The target is a DUF1488 domain-containing protein from Methylobacterium.

Target sequence: MAHDGNSLQFDLEEVAPGEFIIAVAWREKKLGSLYLRGDRPYATAFLEAARRRIVLAIAGDGPGDVDGQVRRELIDLSRSLPQPRG

Starting nanobody, numbered sequentially along the chain: QVQLVESGGGVVQTGDSLMLSCTVSGHTSSINNMGWFRQTPRKQREFVAAINLVVDSTIYGNSVKGRFTVSRDNAKNMVYLRMNSLKPEDTAVYFCAVTDTISINGIGPRIFDYWGQGTQVTVSS

Structure prediction before any mutation:
Amino acid sequence: MAHDGNSLQFDLEEVAPGEFIIAVAWREKKLGSLYLRGDRPYATAFLEAARRRIVLAIAGDGPGDVDGQVRRELIDLSRSLPQPRG
Amino acid sequence: QVQLVESGGGVVQTGDSLMLSCTVSGHTSSINNMGWFRQTPRKQREFVAAINLVVDSTIYGNSVKGRFTVSRDNAKNMVYLRMNSLKPEDTAVYFCAVTDTISINGIGPRIFDYWGQGTQVTVSS
């Protein structure tokens, strides 16, 4: 089904002042986590960018390797964004 | 389960160099970042250096930048910390740590899931 993106879950948690963990799960399986520093608006904007990239990657008909797709997109995103003051 | 063992610590003089090693064993296929932290009795655990194992990018703490180098040997599941121009302020227990969390901008100790027992480095003046 082309709608497996609805099975993606993103959880944003501030684990310390200005430190966030975004957990990514597909169905019941945790696929990975992102760590970032910033304020909550920045972390939320990052989450939405990551969601968009991952949904598009999964919709591209790679159902056999969702883990690898998610991991590659998160790594690619980590390379492409400017580093805020930390 | 992931197991970490640091080695290479010891007593050295101001200005000396030292190389620490961290051997990683167990279920290592999902490890994305390896880091080095240090702790003295007076201070909280301080970030020293980290390496992203996928793209080989490195990050250093301000107090060690230019003096320390982190590197890895993927075939041996080892990560190294080469410490040059050592100062008495570098005296600490050094910990290796790993995580499957991908760091976007910066590194904190809260993201690391597995830690070694530590190795003592003492720098005499």
């Amino acid at each position: 089904m082309a709608h497996d993106g609805n099975s993606l879950q993103f959880d944003l948690e501030e684990v310390a002042p200005g430190e966030f963990i975004i957990a990514v799960a597909w169905r019941e399986k945790k696929l990975g986590s992102l760590y970032l520093r910033g304020d909550r608006p920045y972390a939320t904007a990052f989450l939405e960018a990551a969601r968009r990239r991952i949904v598009l990657a999964i919709a591209g008909d790679g159902p056999g390797d969702v883990d690898g797709q998610v991991r590659r997109e998160l790594i690619d995103l980590s390379r492409s964004l400017p580093q805020p003051r930390g | 389960q992931v197991q970490l063992v640091e080695s290479g610590g010891g007593v050295v003089q101001t200005g000396d160099s030292l190389m620490l090693s961290c051997t990683v064993s167990g279920h290592t296929s999902s490890i994305n970042n390896m880091g080095w932290f240090r702790q003295t009795p007076r201070k909280q655990r301080e970030f020293v250096a980290a390496i992203n194992l996928v793209v080989d990018s490195t990050i250093y703490g301000n107090s060690v930048k230019g003096r320390f180098t982190v590197s890895r040997d993927n075939a041996k599941n080892m990560v190294y910390l080469r410490m040059n121009s050592l100062k008495p302020e570098d005296t600490a227990v050094y910990f290796c740590a790993v995580t499957d969390t991908i760091s976007i901008n910066g590194i904190g100790p809260r993201i690391f899931d597995y830690w070694g027992q530590g190795t003592q480095v003492t720098v005499s003046s």

The structures described here are computed rather than measured, so every effect on binding is a prediction.

The first variant is I102->L, in the nanobody's CDR3. I102 forms backbone hydrogen bonds with S33 and Y35 on a target strand, and its side chain lies against target L34 and L74. The edit is predicted to be harmless. Leucine keeps these contacts and adds target I75, while binder I111 reaches target I21. Either isomer seems to suit this hydrophobic patch. The starting design remains the baseline.

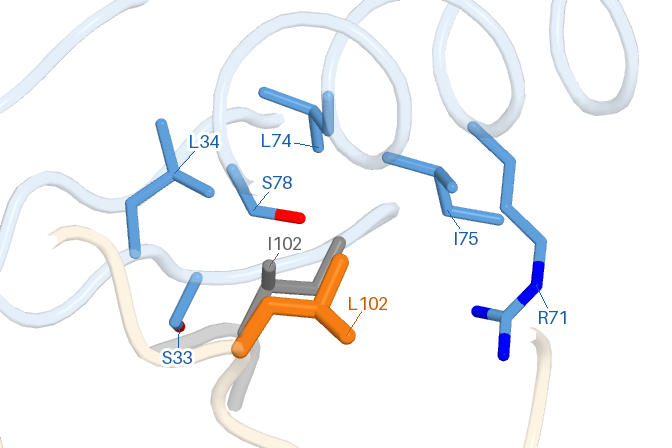
I102->L near target S33, L34, L74 and I75, with the old side chain in gray, the new one in orange and target residues in blue. Only one of the repeated predictions is pictured each time, with dashes for its possible hydrogen bonds; a bond that most other predictions lack is treated as absent in the text.

T101->L changes the neighboring CDR3 residue, which rests against target S33, L34 and Y35. Predicted affinity holds steady, and the baseline stays. Leucine covers the same residues. Binder S29 and N32 gain hydrogen bonds and binder D100 forms a salt bridge with target K30, but binder I102 and I104 lose their backbone bonds to target Y35. The gains and losses may cancel.

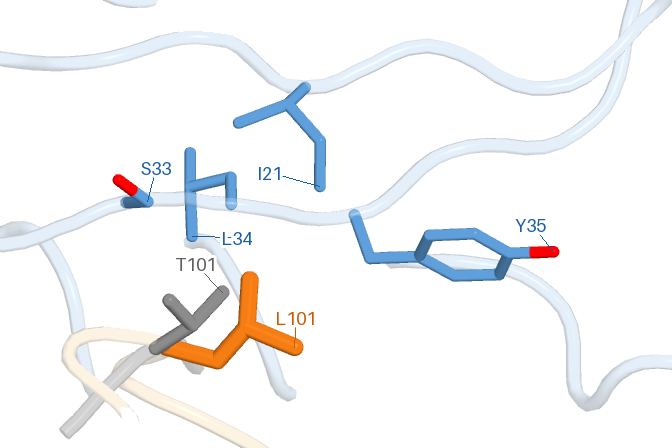
T101->L beside target S33, L34 and Y35.

S29->Q lengthens a CDR1 residue that only grazes target R71. The variant ranks level with the baseline and is not kept. Glutamine finds no lasting partner, although binder T101 gains a hydrogen bond to target S33. Position 29 appears to contribute little.

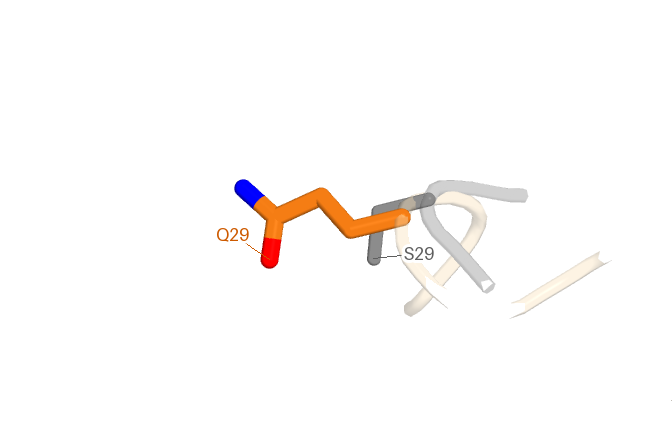
S29->Q, with no target residue close enough to draw.

G106->Y puts an aromatic ring on a CDR3 glycine that brushes target Y35 and R37. This is predicted to weaken binding, and the edit is dropped. The modeled complex is too uncertain to read contacts from. Glycine permits backbone angles that other residues resist, and the loop may need that freedom or lack room for a side chain.

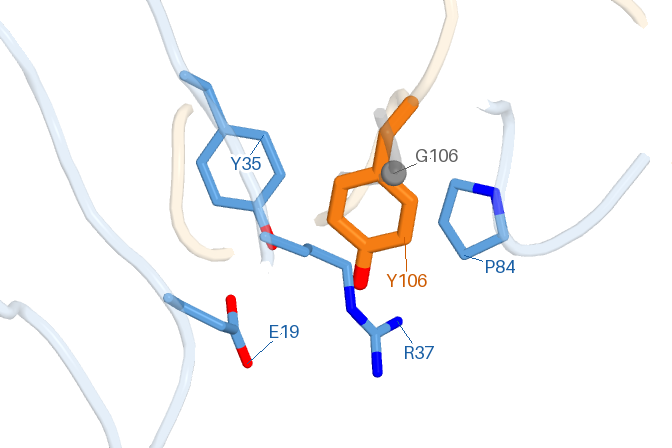
G106->Y near target E19, Y35, R37 and P84.

I31->F alters a CDR1 residue with no regular target contact. The ranking is essentially unchanged, as is the baseline. Phenylalanine also stays clear of the target, so its larger surface probably has nothing to bury itself against.

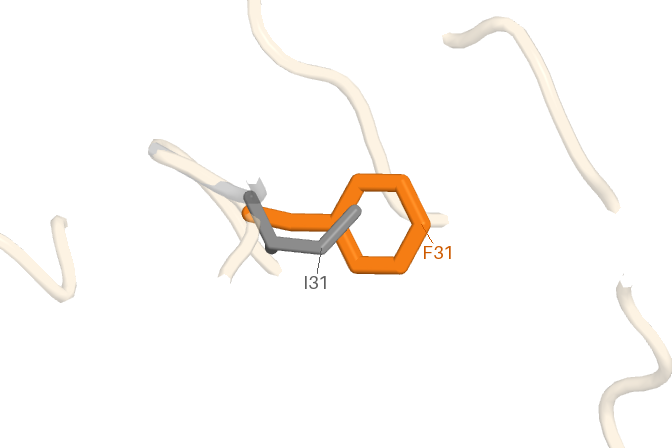
I31->F, with no target residue within drawing range.

I31->W places a still larger ring at the same unengaged position. It is predicted to be harmless and is not carried forward. Tryptophan just reaches target R71, and binder I102 picks up target I75, but such marginal changes apparently add little.

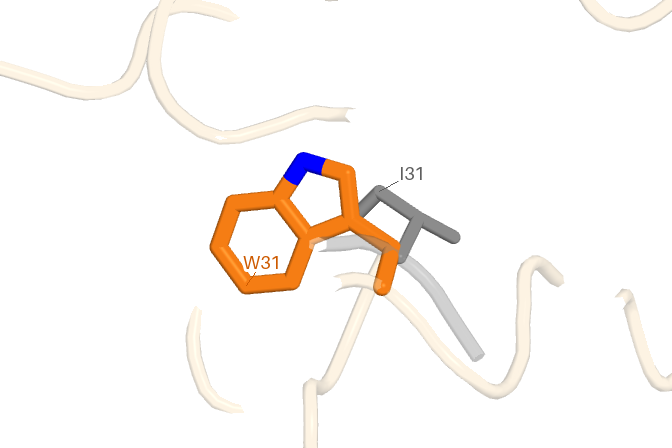
I31->W, with no target residue near enough to show.

I104->V shortens a CDR3 side chain lodged among target L34, Y35, L36, F46 and S78. The backbone at this position hydrogen bonds to target Y35 and Q83. Predicted affinity rises, and this variant becomes the baseline. Valine gives up the Q83 bond and the packing against Y35 but retains the rest, while binder T101 gains a hydrogen bond to target S33. The smaller hydrophobic group may fit more comfortably between the target's strand and helices.

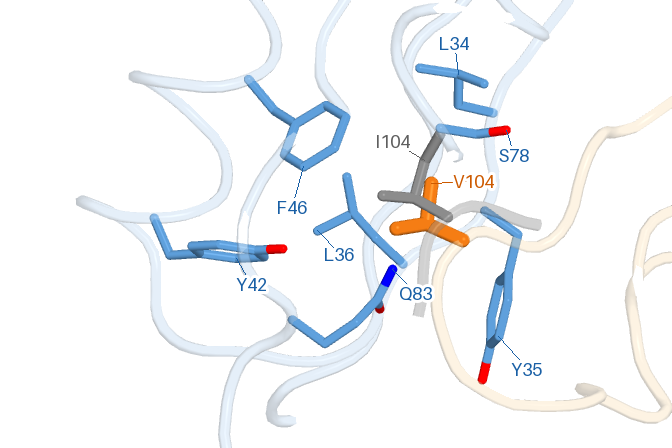
I104->V among target L34, Y35, L36, F46 and S78.

N105->F replaces a CDR3 asparagine that hydrogen bonds to the backbone of target R37 and lies against R37 and P84. The variant ranks worse and is set aside. No reliable binding arrangement emerges. A phenyl ring cannot take over an amide's hydrogen bonding, which is a plausible cause.

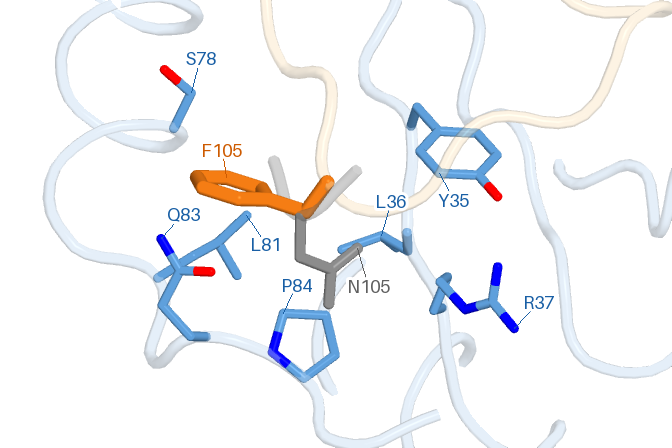
N105->F near target L36, R37 and P84.

G106->K returns to the glycine, which in this baseline lightly touches only target Y35. The edit is predicted to destabilize the complex severely and is discarded. The binder's placement becomes uncertain. Positive charge near target R37 may add to the cost, but the result with tyrosine suggests that losing glycine is itself a problem.

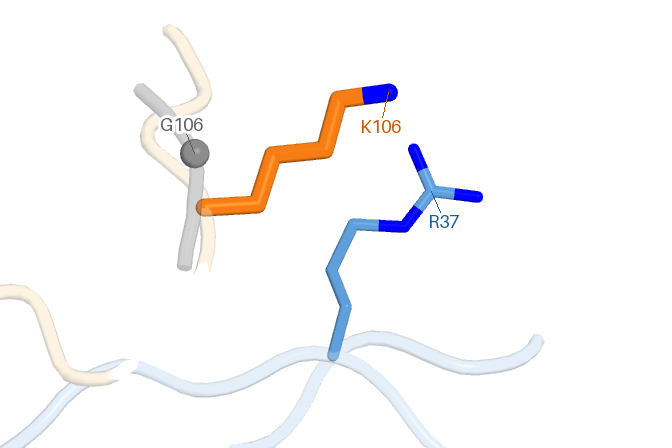
G106->K beside target R37.

One variant combines S30->D in CDR1 with D100->I and T101->I in CDR3. S30 has no stable contact, D100 skims target K30 and S33, and T101 hydrogen bonds to target S33 while lying along S33 to Y35. Together the edits are predicted to be harmful, and none is kept. There is no dependable model of the complex. Removing polar groups beside the target strand could matter, but leucine was tolerated at 101 earlier, and no single edit can be blamed.

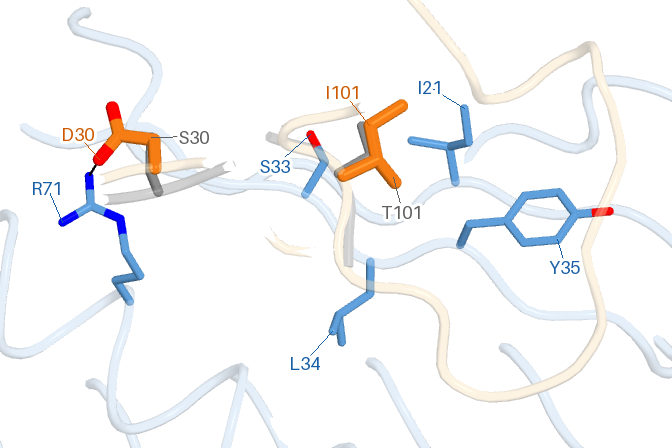
T101->I and S30->D, with target S33, L34, Y35 and R71.

S103->K changes a small CDR3 residue in slight contact with target Y35. Predicted affinity falls sharply, so serine stays. The variant has no trustworthy docked position. Residue 103 lies between the residues that pair with the target's backbone, where a long, charged side chain may be hard to accommodate.

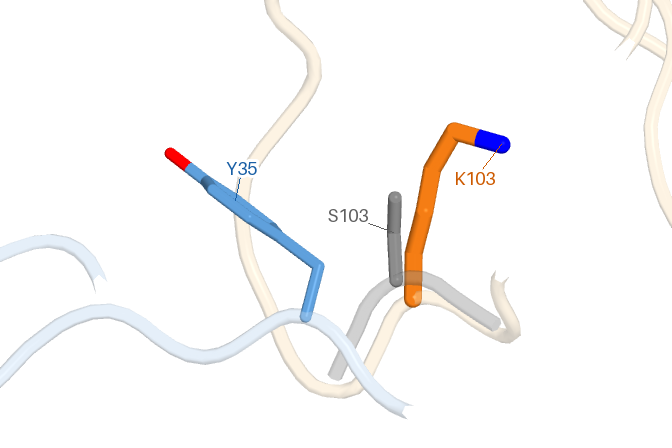
S103->K next to target Y35.

S30->T, V54->L and T101->P are made together. S30 stands free of the target, V54 in CDR2 grazes target R79, and T101 bonds to and lies along the target strand at S33. This variant ranks far worse and is dropped. Its contacts cannot be assigned with confidence. Proline is a reasonable suspect, since it lacks a backbone NH and restricts the chain beside the paired segment, but its effect is not isolated.

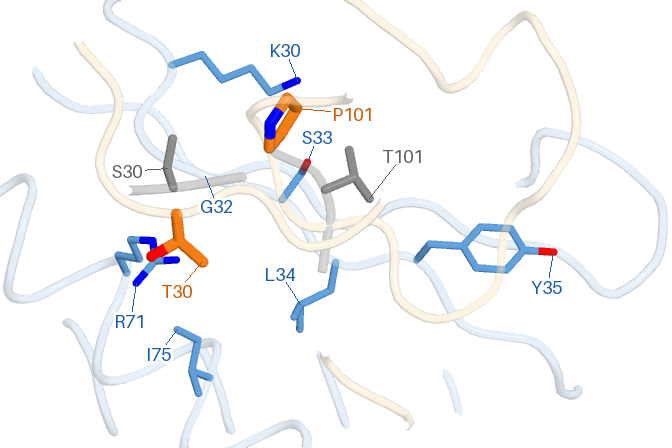
T101->P and S30->T laid onto the baseline's pose, with target S33, L34, Y35 and R71.

N105->I again replaces the asparagine that bonds to the backbone of target R37 and contacts P84. It is predicted to weaken binding greatly, and the baseline stands. The complex is again poorly defined. Aromatic and aliphatic replacements both fare badly, which points to a need for the polar amide.

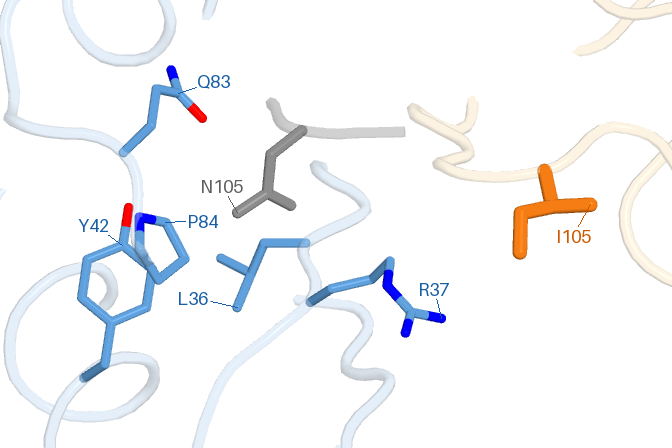
N105->I laid onto the baseline's pose, near target L36, R37 and P84.

V104->S puts a hydroxyl where valine nestles against target L34, L36, F46 and S78. The edit is predicted to destabilize the complex and is not retained. No convincing bound structure results. Serine is probably too small and polar for this pocket, making valine the best of the side chains tried here.

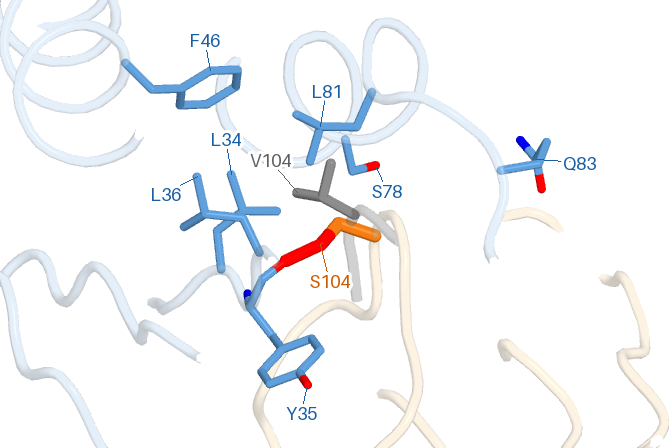
V104->S among target L34, L36, F46 and S78.

G108->L adds a side chain to another CDR3 glycine, this one at the edge of target Y35. Predicted affinity falls, so glycine is kept. With the binding mode uncertain, contacts offer no explanation, though the loop may need flexibility here too.

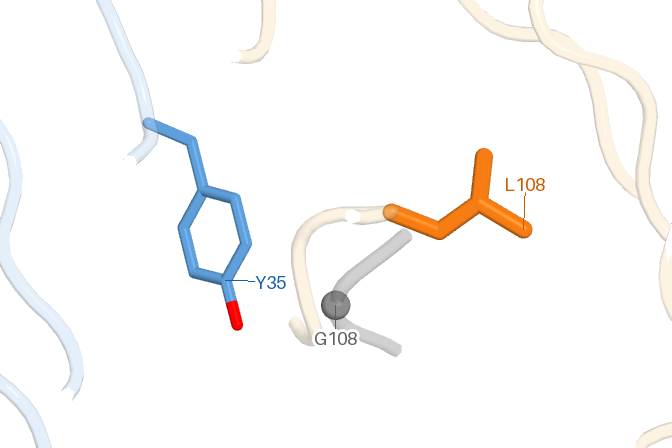
G108->L laid onto the baseline's pose, beside target Y35.

N32->D introduces a negative charge at a CDR1 residue that hydrogen bonds to target R71. The variant ranks about the same, leaving the baseline in place. Aspartate turns the hydrogen bond into a salt bridge. Charged groups are costly to strip of water, which may offset the added attraction.

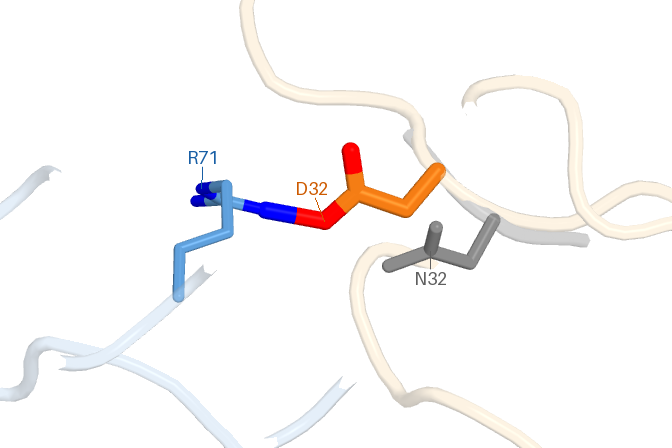
N32->D with target R71.

S30->W enlarges a CDR1 residue that has no steady partner on the target. The edit is predicted to be harmless and is not adopted. Tryptophan makes only glancing contact with target R71, as it did from position 31, and probably buries too little surface to matter.

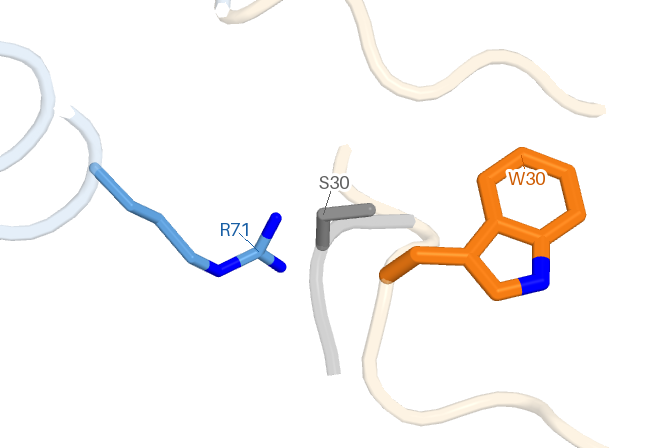
S30->W near target R71.

I102->L is tried again, now with valine at 104. In this baseline I102 pairs with the backbone of target S33 and Y35 and contacts L34, L74 and I75. The edit is predicted to strengthen binding and enters the baseline. The binder shifts on the target, and leucine keeps the backbone bonds while trading L34 for S78. Binder V104 loses target S78, and binder N105 loses target P84. Since the same edit was neutral before, its benefit seems to depend on valine at 104, perhaps because the shorter neighbor lets leucine settle against the helix.

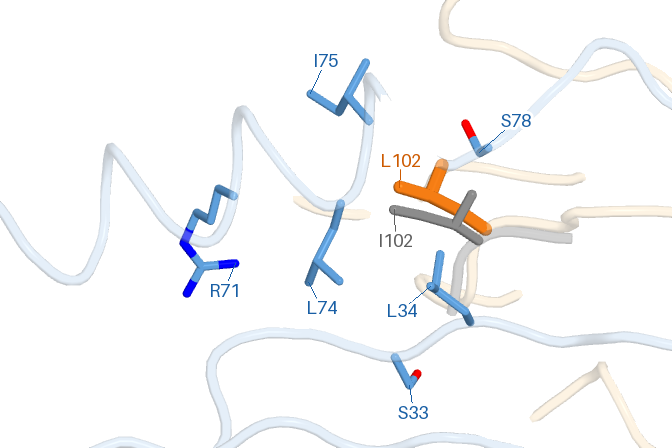
I102->L among target S33, L34, L74, I75 and S78.

Another variant joins V55->D in CDR2 with S103->I and I111->M in CDR3. V55 has no consistent contact in this baseline, S103 lightly touches target Y35 and S78, and I111 rests on target Y35. The combination ranks better and becomes the baseline. Aspartate just reaches target R79, while the CDR3 replacements keep their predecessors' contacts. Charge attraction, isoleucine's preference for extended backbones or methionine's adaptable fit could each help, but the contacts change too little to explain the gain, and no edit can be credited alone.

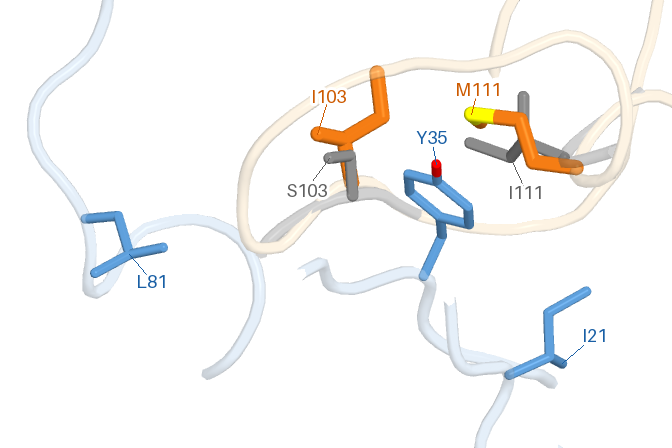
S103->I and I111->M, with target I21, Y35 and L81.

This last baseline is the best design overall. It carries V55->D, I102->L, S103->I, I104->V and I111->M, ranks far better than the start, and has a confidently modeled interface.

Final sequence: QVQLVESGGGVVQTGDSLMLSCTVSGHTSSINNMGWFRQTPRKQREFVAAINLVDDSTIYGNSVKGRFTVSRDNAKNMVYLRMNSLKPEDTAVYFCAVTDTLIVNGIGPRMFDYWGQGTQVTVSS

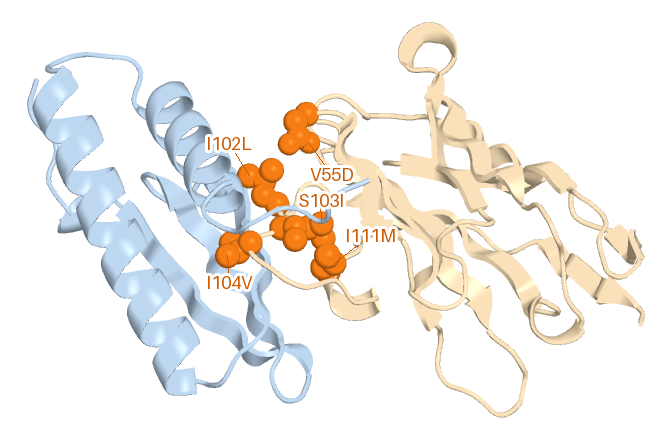
The final complex, with the target in pale blue, the binder in pale orange and side chains that differ from the start as orange spheres.

The predictions favor a binder whose CDR3 runs along the target strand from S33 to R37, with positions 102 and 104 pairing backbone to backbone. Both call for aliphatic side chains: leucine at 102 against target L34, L74 and I75, combined with the compact valine at 104 against target L34, L36 and F46. Position 105 favors asparagine, which in the final model hydrogen bonds to target Y42 and the backbone of R37.

Around this core, binder T101 bonds to target S33, and binder M111 covers target Y35. The final model also has the backbone of binder I107 bonding to target R37, binder R110 against target V15 and A16, and binder I59 against target P84, although those binder positions are untested.

The predictions argue against serine at 104, hydrophobic replacements at 105, lysine at 103 and the loss of glycine at 106 or 108. Proline at 101 is suspect, though seen only in combination. Single edits in CDR1, whether they add bulk or a salt bridge to target R71, bring no predicted gain, so the fit of CDR3 deserves the most attention.